The target is ATP phosphoribosyltransferase from Bacillus subtilis.

Target sequence: MGKLLTMAMPKGRIFEEAAGLLRQAGYRLPEEFEDSRKLIIDVPEENLRFILAKPMDVTTYVEHGVADVGIAGKDVMLEEERDVYEVLDLNISKCHLAVAGLPNTDWSGVAPRIATKYPNVASSYFREQGEQVEIIKLNGSIELAPLIGLADRIVDIVSTGQTLKENGLVETEHICDITSRFIVNPVSYRMKDDVIDEMASRLSLVVEGETAK

Starting minibinder: SEEDKQDAKEDFTKLLKFLKRLSRKLRRSDFEPLRRLGRKIRRFVRKLERLERESDDYMAMIRQFVKFFTKEEKLKAKLMAEKERREREANQ

Predicted complex (target, then binder):
């Protein structure tokens, strides 16, 4: 009888890519796994339980022990200061955090207003640049803010740049590259280290195999 | 989901507050075309407030806001430029 391992996973594209990595690592997931509408998926053959959550909630679930392990984007890890171990870079869901705005620079002498879903990342970035800014947190439709004059610039995730282009915005600064990370609850690691180390090892081999190609 | 609805509600609330403030600023302008735009924005705010009482689909309300503002932003920019031009000429 093996130990149950509960894994928090973000809904959407990261879930699909992570499921692919798990299958390549030898985990026997159901055929409909990626298409499931369930929020909790049990895989008793592997002693696994999956909890699907919004990306920002995954780190909370792992920190509080609702899940033993999880997969989170580095953007969420940078924004949230959660007490979790970041064990492995899965090298999937590649994107970057960037500063963007309308092509014309404003000529205001006042501190620029920055709209973002990532207030902590933005605050730290501009502090490091030596710039005084005002942060306006939005949960979505970040690209709207410069268009309506709510903000001068945004800090947001950029993948292909298509959304910026469609809204007449240009990327002006690169903040950092983002991939998804394998994260672990510290208490769970002490109690289930063998199962967690096995998963991390299997995933690491898959990631190394992908990068060696 | 309930979290997505709450997120949209928070964003809508901030957008509506911004739009109310913009309307008040424009309605106090000494340039009558901007005052008219401010009153148009106020009427749109009232429409959004009625929709909020009738629905919890905040994403739909945000989409209506985007559609309205995209049309009116070009007009606002034109009117602000015209006002500045007239002020420069008056100072000659």
């Amino acid at each position: 009888m093996g130990k149950l391992l509960t894994m928090a996973m973000p809904k959407g594209r990261i879930f699909e890519e992570a499921a692919g990595l798990l299958r390549q690592a030898g985990y026997r997931l159901p055929e409909e796994f990626e298409d499931s509408r369930k929020l909790i998926i049990d895989v008793p053959e592997e002693n696994l339980r999956f909890i699907l959550a919004k990306p920002m909630d995954v780190t909370t679930y792992v920190e509080h022990g609702v899940a033993d392990v999880g997969i989170a984007g580095k953007d969420v890890m940078l924004e949230e200061e959660r007490d979790v171990y970041e064990v492995l870079d899965l090298n999937i869901s590649k994107c970057h955090l960037a500063v963007a705005g309308l092509p014309n620079t404003d000529w205001s002498g006042v501190a620029p207003r920055i709209a973002t879903k990532y207030p902590n990342v933005a605050s730290s970035y501009f502090r490091e640049q030596g710039e005084q800014v005002e942060i306006i947190k939005l949960n979505g439709s970040i690209e709207l803010a410069p268009l309506i004059g709510l903000a001068d610039r945004i800090v947001d995730i950029v993948s292909t740049g298509q959304t910026l282009k469609e809204n007449g915005l240009v990327e002006t600064e690169h903040i950092c590259d983002i991939t998804s990370r394998f994260i672990v609850n510290p208490v769970s690691y002490r109690m289930k280290d063998d199962v967690i180390d096995e998963m991390a090892s299997r995933l690491s081999l898959v990631v190394e195999g992908e990068t060696a190609k | 989901s309930e979290e997505d609805k709450q997120d949209a509600k928070e964003d809508f609330t901030k957008l509506l507050k911004f739009l109310k403030r913009l309307s008040r600023k424009l309605r106090r302008s000494d340039f009558e075309p901007l005052r008219r735009l401010g009153r148009k924005i106020r009427r749109f705010v009232r429409k959004l407030e009625r929709l909020e009482r009738e629905s919890d689909d905040y994403m739909a309300m945000i989409r209506q806001f985007v559609k309205f503002f995209t049309k009116e932003e070009k007009l606002k920019a034109k009117l602000m430029a015209e006002k500045e031009r007239r002020e420069r000429e008056a100072n000659q």

All structures and effects on binding here are computed rather than measured, and reflect how a structure prediction model judged the interface.

## Trial 1: E3D+E73Q

The binder's Glu3, in helix 1, was shortened, and Glu73, in helix 3, lost its charge. Their original contacts were unknown, as the starting design had no reliable pose. In silico, E3D+E73Q raised affinity slightly, and this variant became the current lead.

Gln73 grazed the target's Leu147 and Ile148, which may suit a neutral neighbour better than a charged one. Asp3 sat near a like charge, target Asp57.

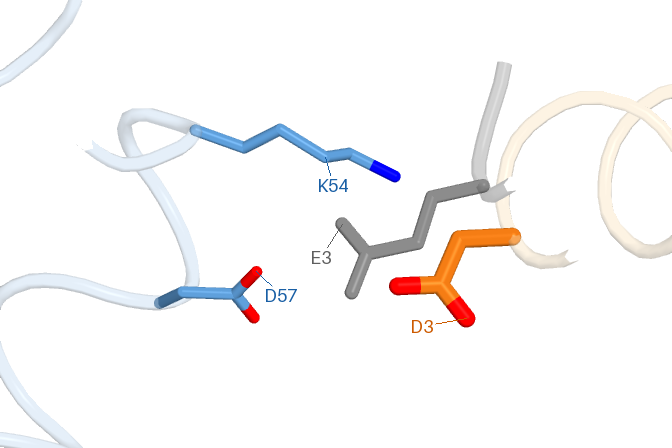
E3D beside target Lys54 and Asp57, with the old side chain gray, the new one orange and target residues blue. The close-ups each come from a single predicted structure, whose polar contacts are dashed; some don't hold up in repeat predictions, and the text doesn't count them.

## Trial 2: D7E+Q73M

Asp7, in helix 1, formed a salt bridge with target Lys54 and met target Asn139 through packing and a backbone hydrogen bond. Gln73 lay at the edge of the target's hydrophobic patch. Following D7E+Q73M, predicted binding was about as good as the current lead's, and neither edit was kept. The pose was too uncertain to explain why.

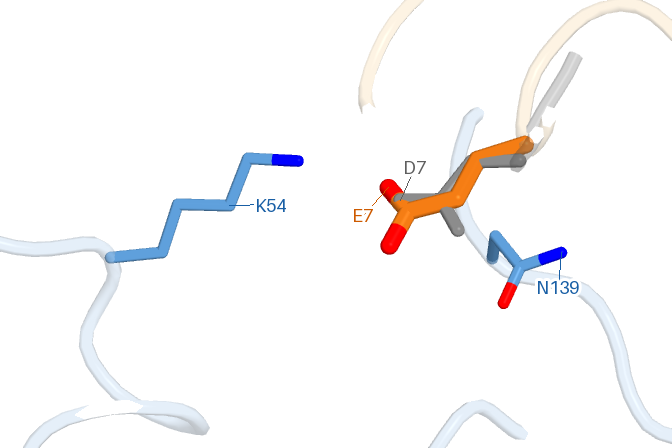
D7E with target Lys54 and Asn139.

## Trial 3: D3E+K76E

Asp3 lay near target Asp57, while Lys76, in helix 3, had no lasting target contact. For the D3E+K76E variant, expected binding was weaker than the current lead's. No dependable pose emerged, leaving the loss unexplained.

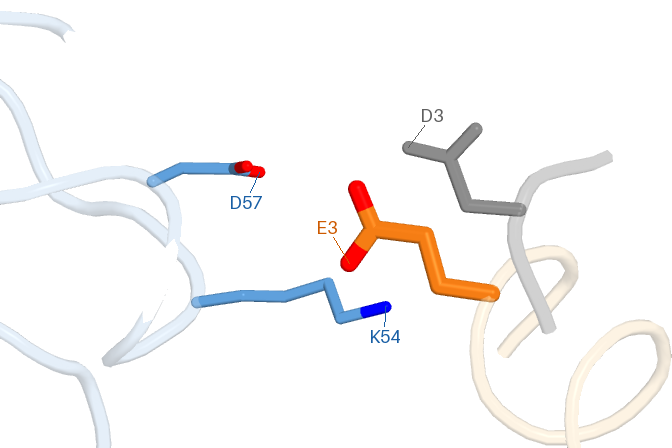
D3E near target Lys54 and Asp57.

## Trial 4: D7K+D11S

This trial reversed the charge of Asp7, partner of target Lys54, and trimmed Asp11. That aspartate packed against the target loop at Leu138 and Asn139, hydrogen bonding to Asn139 and to the backbone of Asn139 and Gly140. The result was a looser predicted binder than the current lead.

Its placement was unclear. Lysine might repel target Lys54, and serine probably could not replace the aspartate's hydrogen bonds.

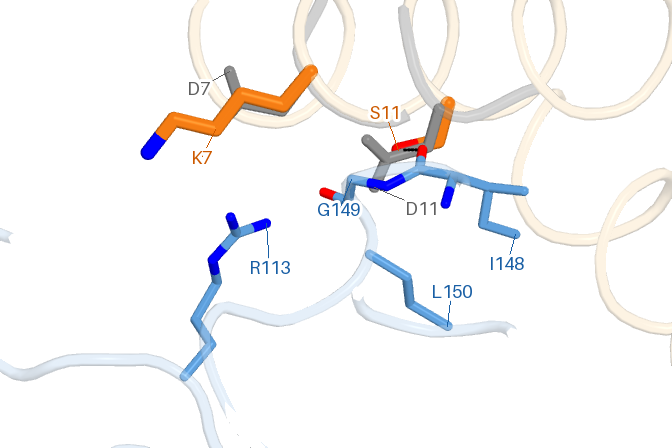
D7K+D11S, with the old binder laid onto the new pose, and target Arg113, Ile148, Gly149 and Leu150.

## Trial 5: D11S+K14L+Q73M

Asp11 held the target loop, Lys14 hydrogen bonded to the backbone of target Lys137, and Gln73 brushed the hydrophobic patch. With all three replaced, modelled binding deteriorated versus the current lead. The pose was unresolved, perhaps because helix 1 had given up polar anchors.

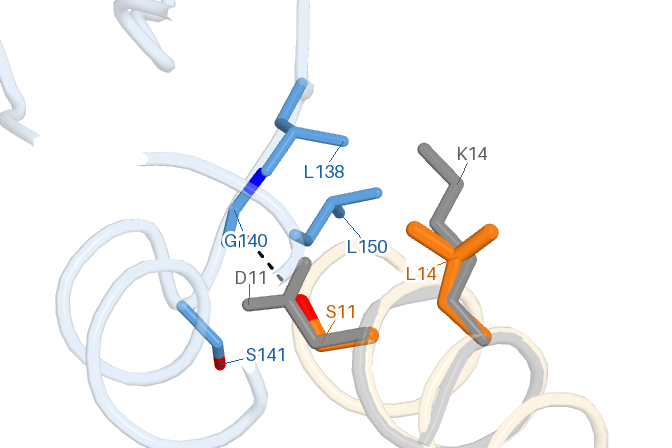
D11S+K14L, with the old binder laid onto the new pose, and target Leu138, Gly140, Ser141 and Leu150.

## Trial 6: E10L+R21D+F65V

In helix 1, Glu10 hydrogen bonded to target Asn139, and Arg21 had no regular partner on the target. Phe65, in helix 3, rested on target Leu144 and Ile148. In silico, E10L+R21D+F65V left affinity about unchanged, so the current lead stayed.

Leu10 only skimmed Asn139, Asp7 lost its backbone hydrogen bond, and Val65 kept just Ile148. New packing, of Leu15 on target Ile148 and Met80 on target Trp107, may have compensated.

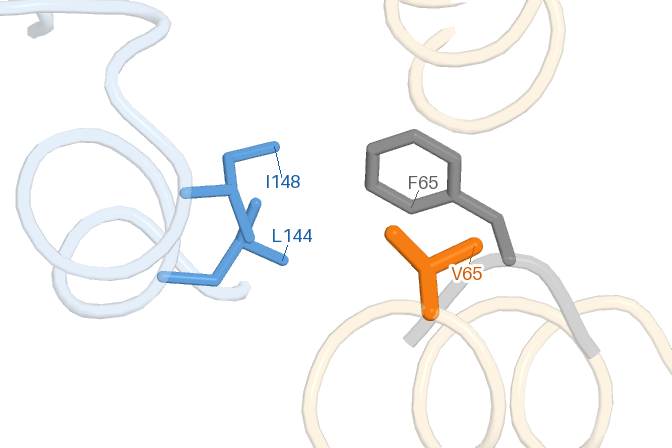
F65V with target Leu144 and Ile148.

## Trial 7: D7L+E10K+Q73F

Asp7 and Glu10 both hydrogen bonded to target Asn139, and Gln73 lightly touched target Leu147 and Ile148. Following D7L+E10K+Q73F, the target was predicted to be bound worse than by the current lead. The binder could not be placed reliably. Removing acids and adding a lysine may be a poor match for the area around target Lys54.

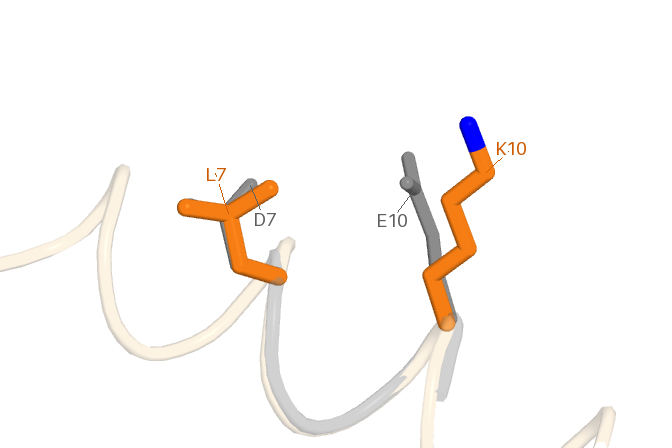
D7L+E10K, with the old binder laid onto the new pose and no target residue close enough to draw.

## Trial 8: D7S+D11L+K76V

Asp7 and Asp11 engaged the target loop at Asn139, whereas Lys76 made no steady contact. For the D7S+D11L+K76V variant, expected binding was weaker than the current lead's. The pose was uncertain, but one plausible cost is that leucine's side chain cannot accept hydrogen bonds from a loop backbone.

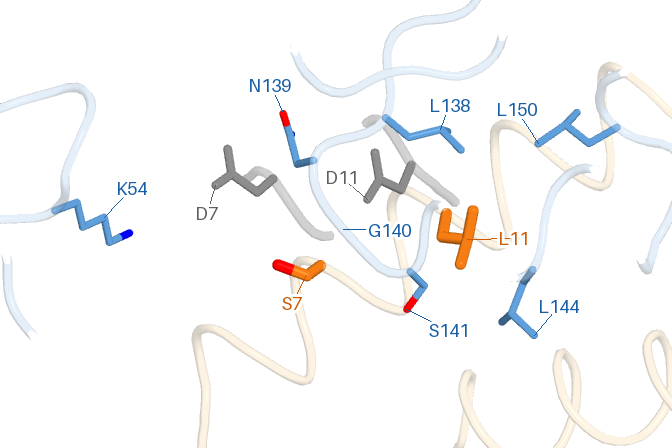
D7S+D11L with target residues including Lys54, Leu138, Asn139 and Gly140.

## Trial 9: V66L+F69W

Here two helix 3 residues grew: Val66, which sat on target Leu144, and Phe69, which sat on target Ile148. The resulting binder was computed to be looser than the current lead. It had no settled pose, possibly because the added bulk crowded the target helix.

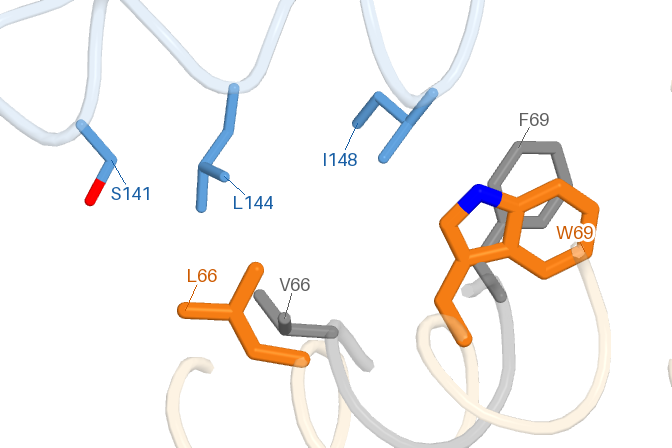
V66L+F69W with target Ser141, Leu144 and Ile148.

## Trial 10: F18I+R21W

Phe18, in helix 1, pressed against target Ile148, Gly149 and Leu150, while Arg21 had no consistent contact. With F18I+R21W, predicted binding deteriorated versus the current lead. There was no trustworthy pose to show whether the branched isoleucine or the bulky tryptophan was responsible.

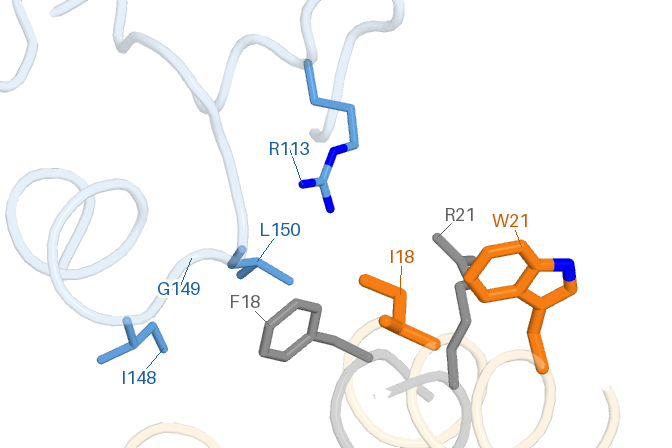
F18I+R21W with target Arg113, Ile148, Gly149 and Leu150.

## Trial 11: F18A+Q73M

Phe18, lying across target Ile148 to Leu150, was cut back to alanine, and Gln73, beside target Leu147 and Ile148, became methionine. In silico, F18A+Q73M raised affinity greatly, and both edits were carried into the current lead.

Ala18 still packed on Ile148 and Leu150, while Met73 only brushed Leu147. The binder's Leu19 now reached Ile148 and its Phe69 reached Leu147, although Glu10 lost its hydrogen bond. Removing the ring may have let the helices settle closer, but neither edit was tested alone.

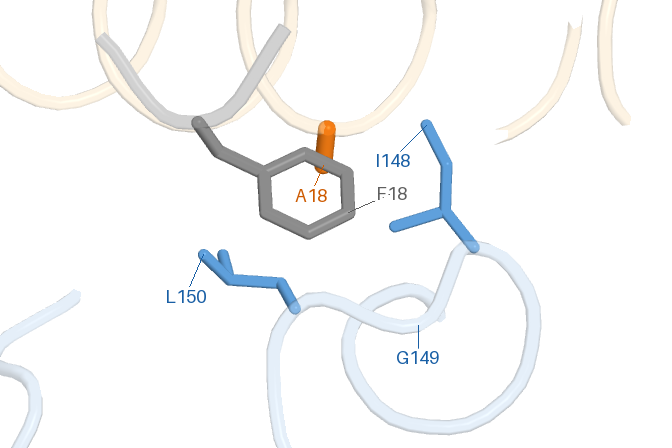
F18A with target Ile148, Gly149 and Leu150.

## Trial 12: K14D+F65S+F69E

Lys14 bonded to the backbone of target Lys137 and leaned on target Leu150. Phe65 and Phe69 together covered target Leu144, Leu147 and Ile148. Following K14D+F65S+F69E, predicted binding was far worse than the current lead's.

No clear pose remained. Serine and glutamate probably make poor cover for a hydrophobic patch, and aspartate cannot donate lysine's hydrogen bond.

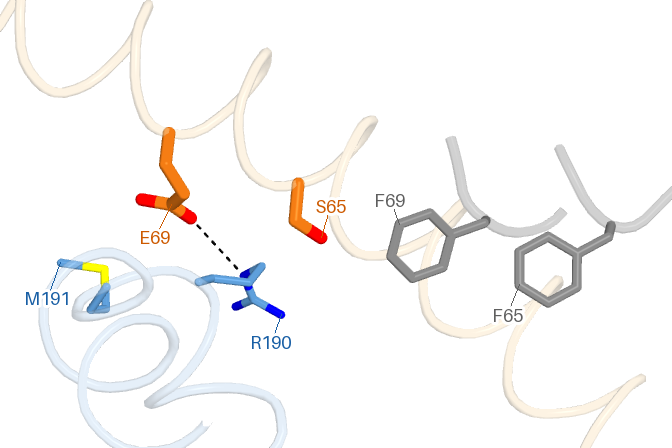
F65S+F69E, with the old binder laid onto the new pose, and target Arg190 and Met191.

## Trial 13: K14R+F69L

Lys14, at the backbone of target Lys137, became another basic residue, and Phe69, on the hydrophobic patch, a smaller nonpolar one. For this variant, expected binding was on par with the current lead, which was retained.

Arg14 preserved the hydrogen bond and packed on target Ile136 and Leu138. Leu69 held target Leu144 and Ile148, while Met73 took over at target Leu147. Conserving each position's chemistry seemed sufficient.

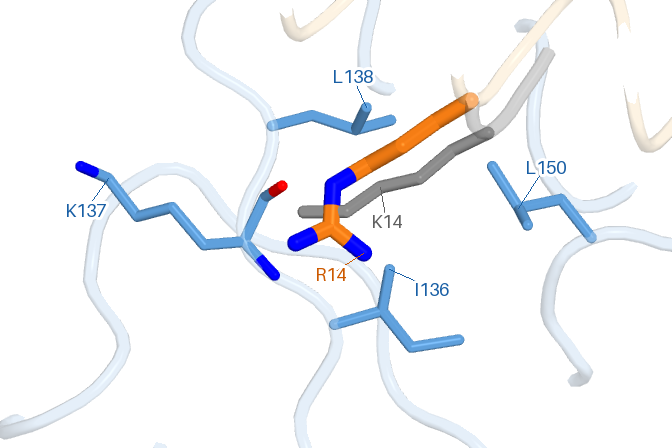
K14R with target Ile136, Lys137, Leu138 and Leu150.

## Trial 14: K14L+V45L+Q64L

Leucines replaced Lys14, which touched target Lys137 and Leu150, and two residues without steady target contacts, Val45 in helix 2 and Gln64 in helix 3. The resulting binder was predicted to be about as tight as the current lead and was not adopted.

Leu14 lost the hydrogen bond but stayed on Leu150, and Val66 gained packing on target Leu144. That bond appeared dispensable in this setting.

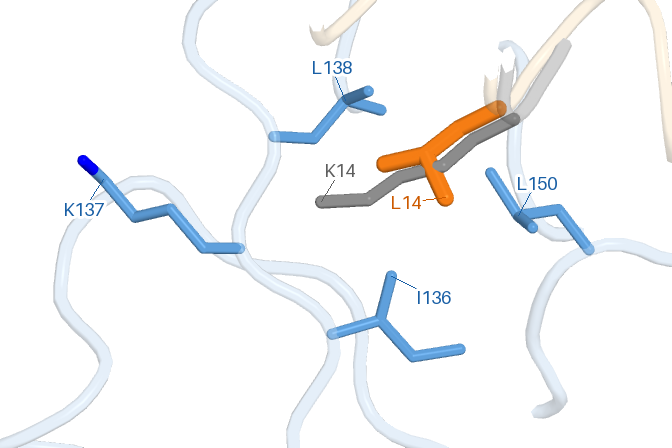
K14L with target Ile136, Lys137, Leu138 and Leu150.

## Trial 15: D4Y+L15M+F69E

In helix 1, Asp4 formed a salt bridge with target Lys54, and Leu15 grazed target Ile148 and Leu150. Phe69 covered the hydrophobic patch. With D4Y+L15M+F69E, modelled binding deteriorated sharply versus the current lead.

The pose was undetermined. Both variants with Glu69 fell steeply, suggesting that burying a charge there is costly, though each carried other edits.

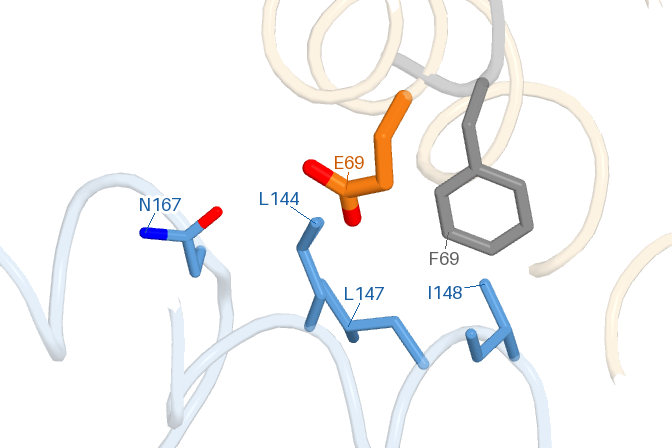
F69E with target Leu144, Leu147, Ile148 and Asn167.

## Trial 16: D4Y+L15V+F69L

The same positions changed again: Asp4 at target Lys54, and Leu15 and Phe69 around target Ile148. In silico, D4Y+L15V+F69L lowered affinity relative to the current lead.

Val15 and Leu69 both packed on the patch, and Tyr4 lay against Lys54 without a salt bridge. Since Leu69 had been tolerated earlier, the lost charge pair or the shorter Val15 seemed the likelier cause.

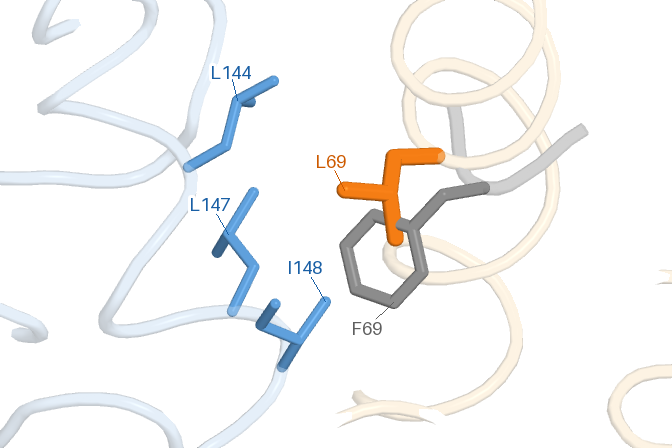
F69L with target Leu144, Leu147 and Ile148.

## Trial 17: Q6E+D7E

Gln6, in helix 1, had no persistent target contact, and Asp7 by now only packed on target Asn139. Following Q6E+D7E, the target was predicted to be bound about as well as before, so the current lead stood.

Glu7 kept the same contact and Glu6 found none, which may explain the tie, although Val66 picked up target Leu144.

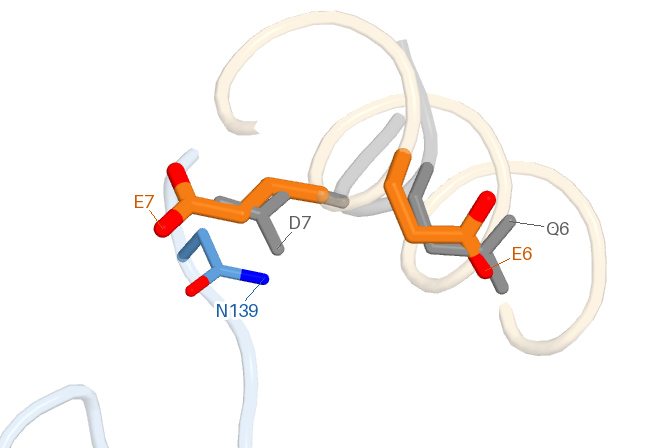
Q6E+D7E with target Asn139.

## Trial 18: D4E+D7E+F69V

Asp4, paired with target Lys54, and Asp7, against target Asn139, were lengthened. Phe69, on target Leu144, Leu147 and Ile148, was made smaller. For this variant, expected binding was far stronger, and it became the current lead.

Both glutamates kept the aspartates' contacts, and Val69 held Leu144 and Ile148. The binder's Leu22, Val66 and Met73 gained packing on Ile148, Leu144 and Leu147, respectively. Valine may have let its neighbours close in, though the longer acids could also have contributed.

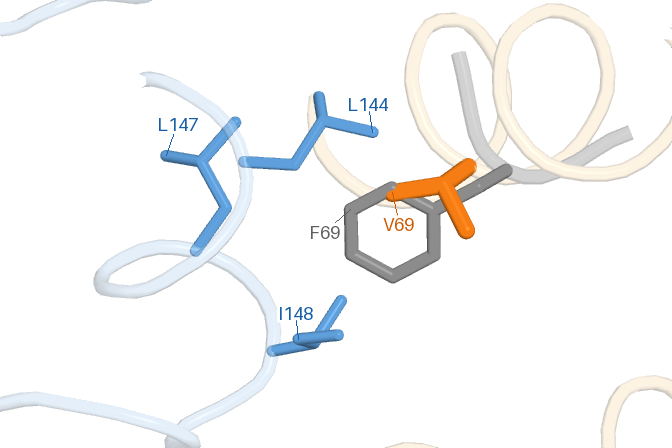
F69V with target Leu144, Leu147 and Ile148.

## What this target wants

The best design overall came from trial 18 and carried E3D+D4E+D7E+F18A+F69V+E73M. Its predicted binding was far better than the starting design's, with a confidently modelled interface.

Final sequence: SEDEKQEAKEDFTKLLKALKRLSRKLRRSDFEPLRRLGRKIRRFVRKLERLERESDDYMAMIRQFVKFVTKEMKLKAKLMAEKERREREANQ

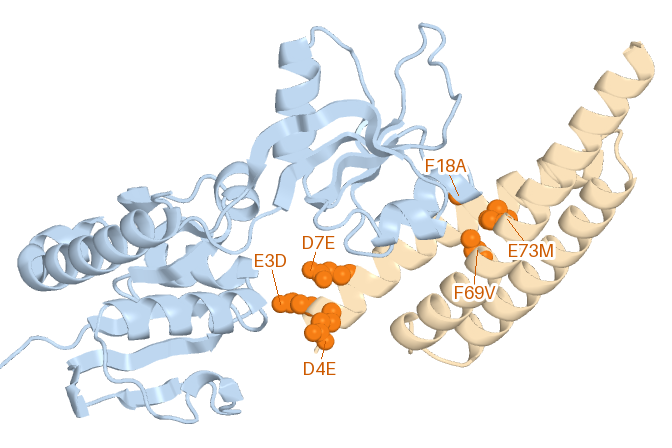
The final complex, with the target pale blue, the binder pale orange and side chains that differ from the start as orange spheres.

The predictions favored acidic residues early in the binder's helix 1: Glu4 paired with target Lys54, Glu7 against target Asn139, and Asp11 hydrogen bonded to the target loop at Asn139 and Gly140. Binder position 14 was more forgiving, accepting lysine, arginine or, in one setting, leucine.

Over the target's Leu144, Leu147, Ile148 and Leu150, they favored a nonpolar face, with small Ala18 and Val69 among Leu22, Phe65, Val66 and Met73. They disfavored variants that replaced Asp11, removed the acid at binder position 4, put a charge at 69 or enlarged 66 and 69 together. Every trial combined edits, so these preferences for single positions remain inferences.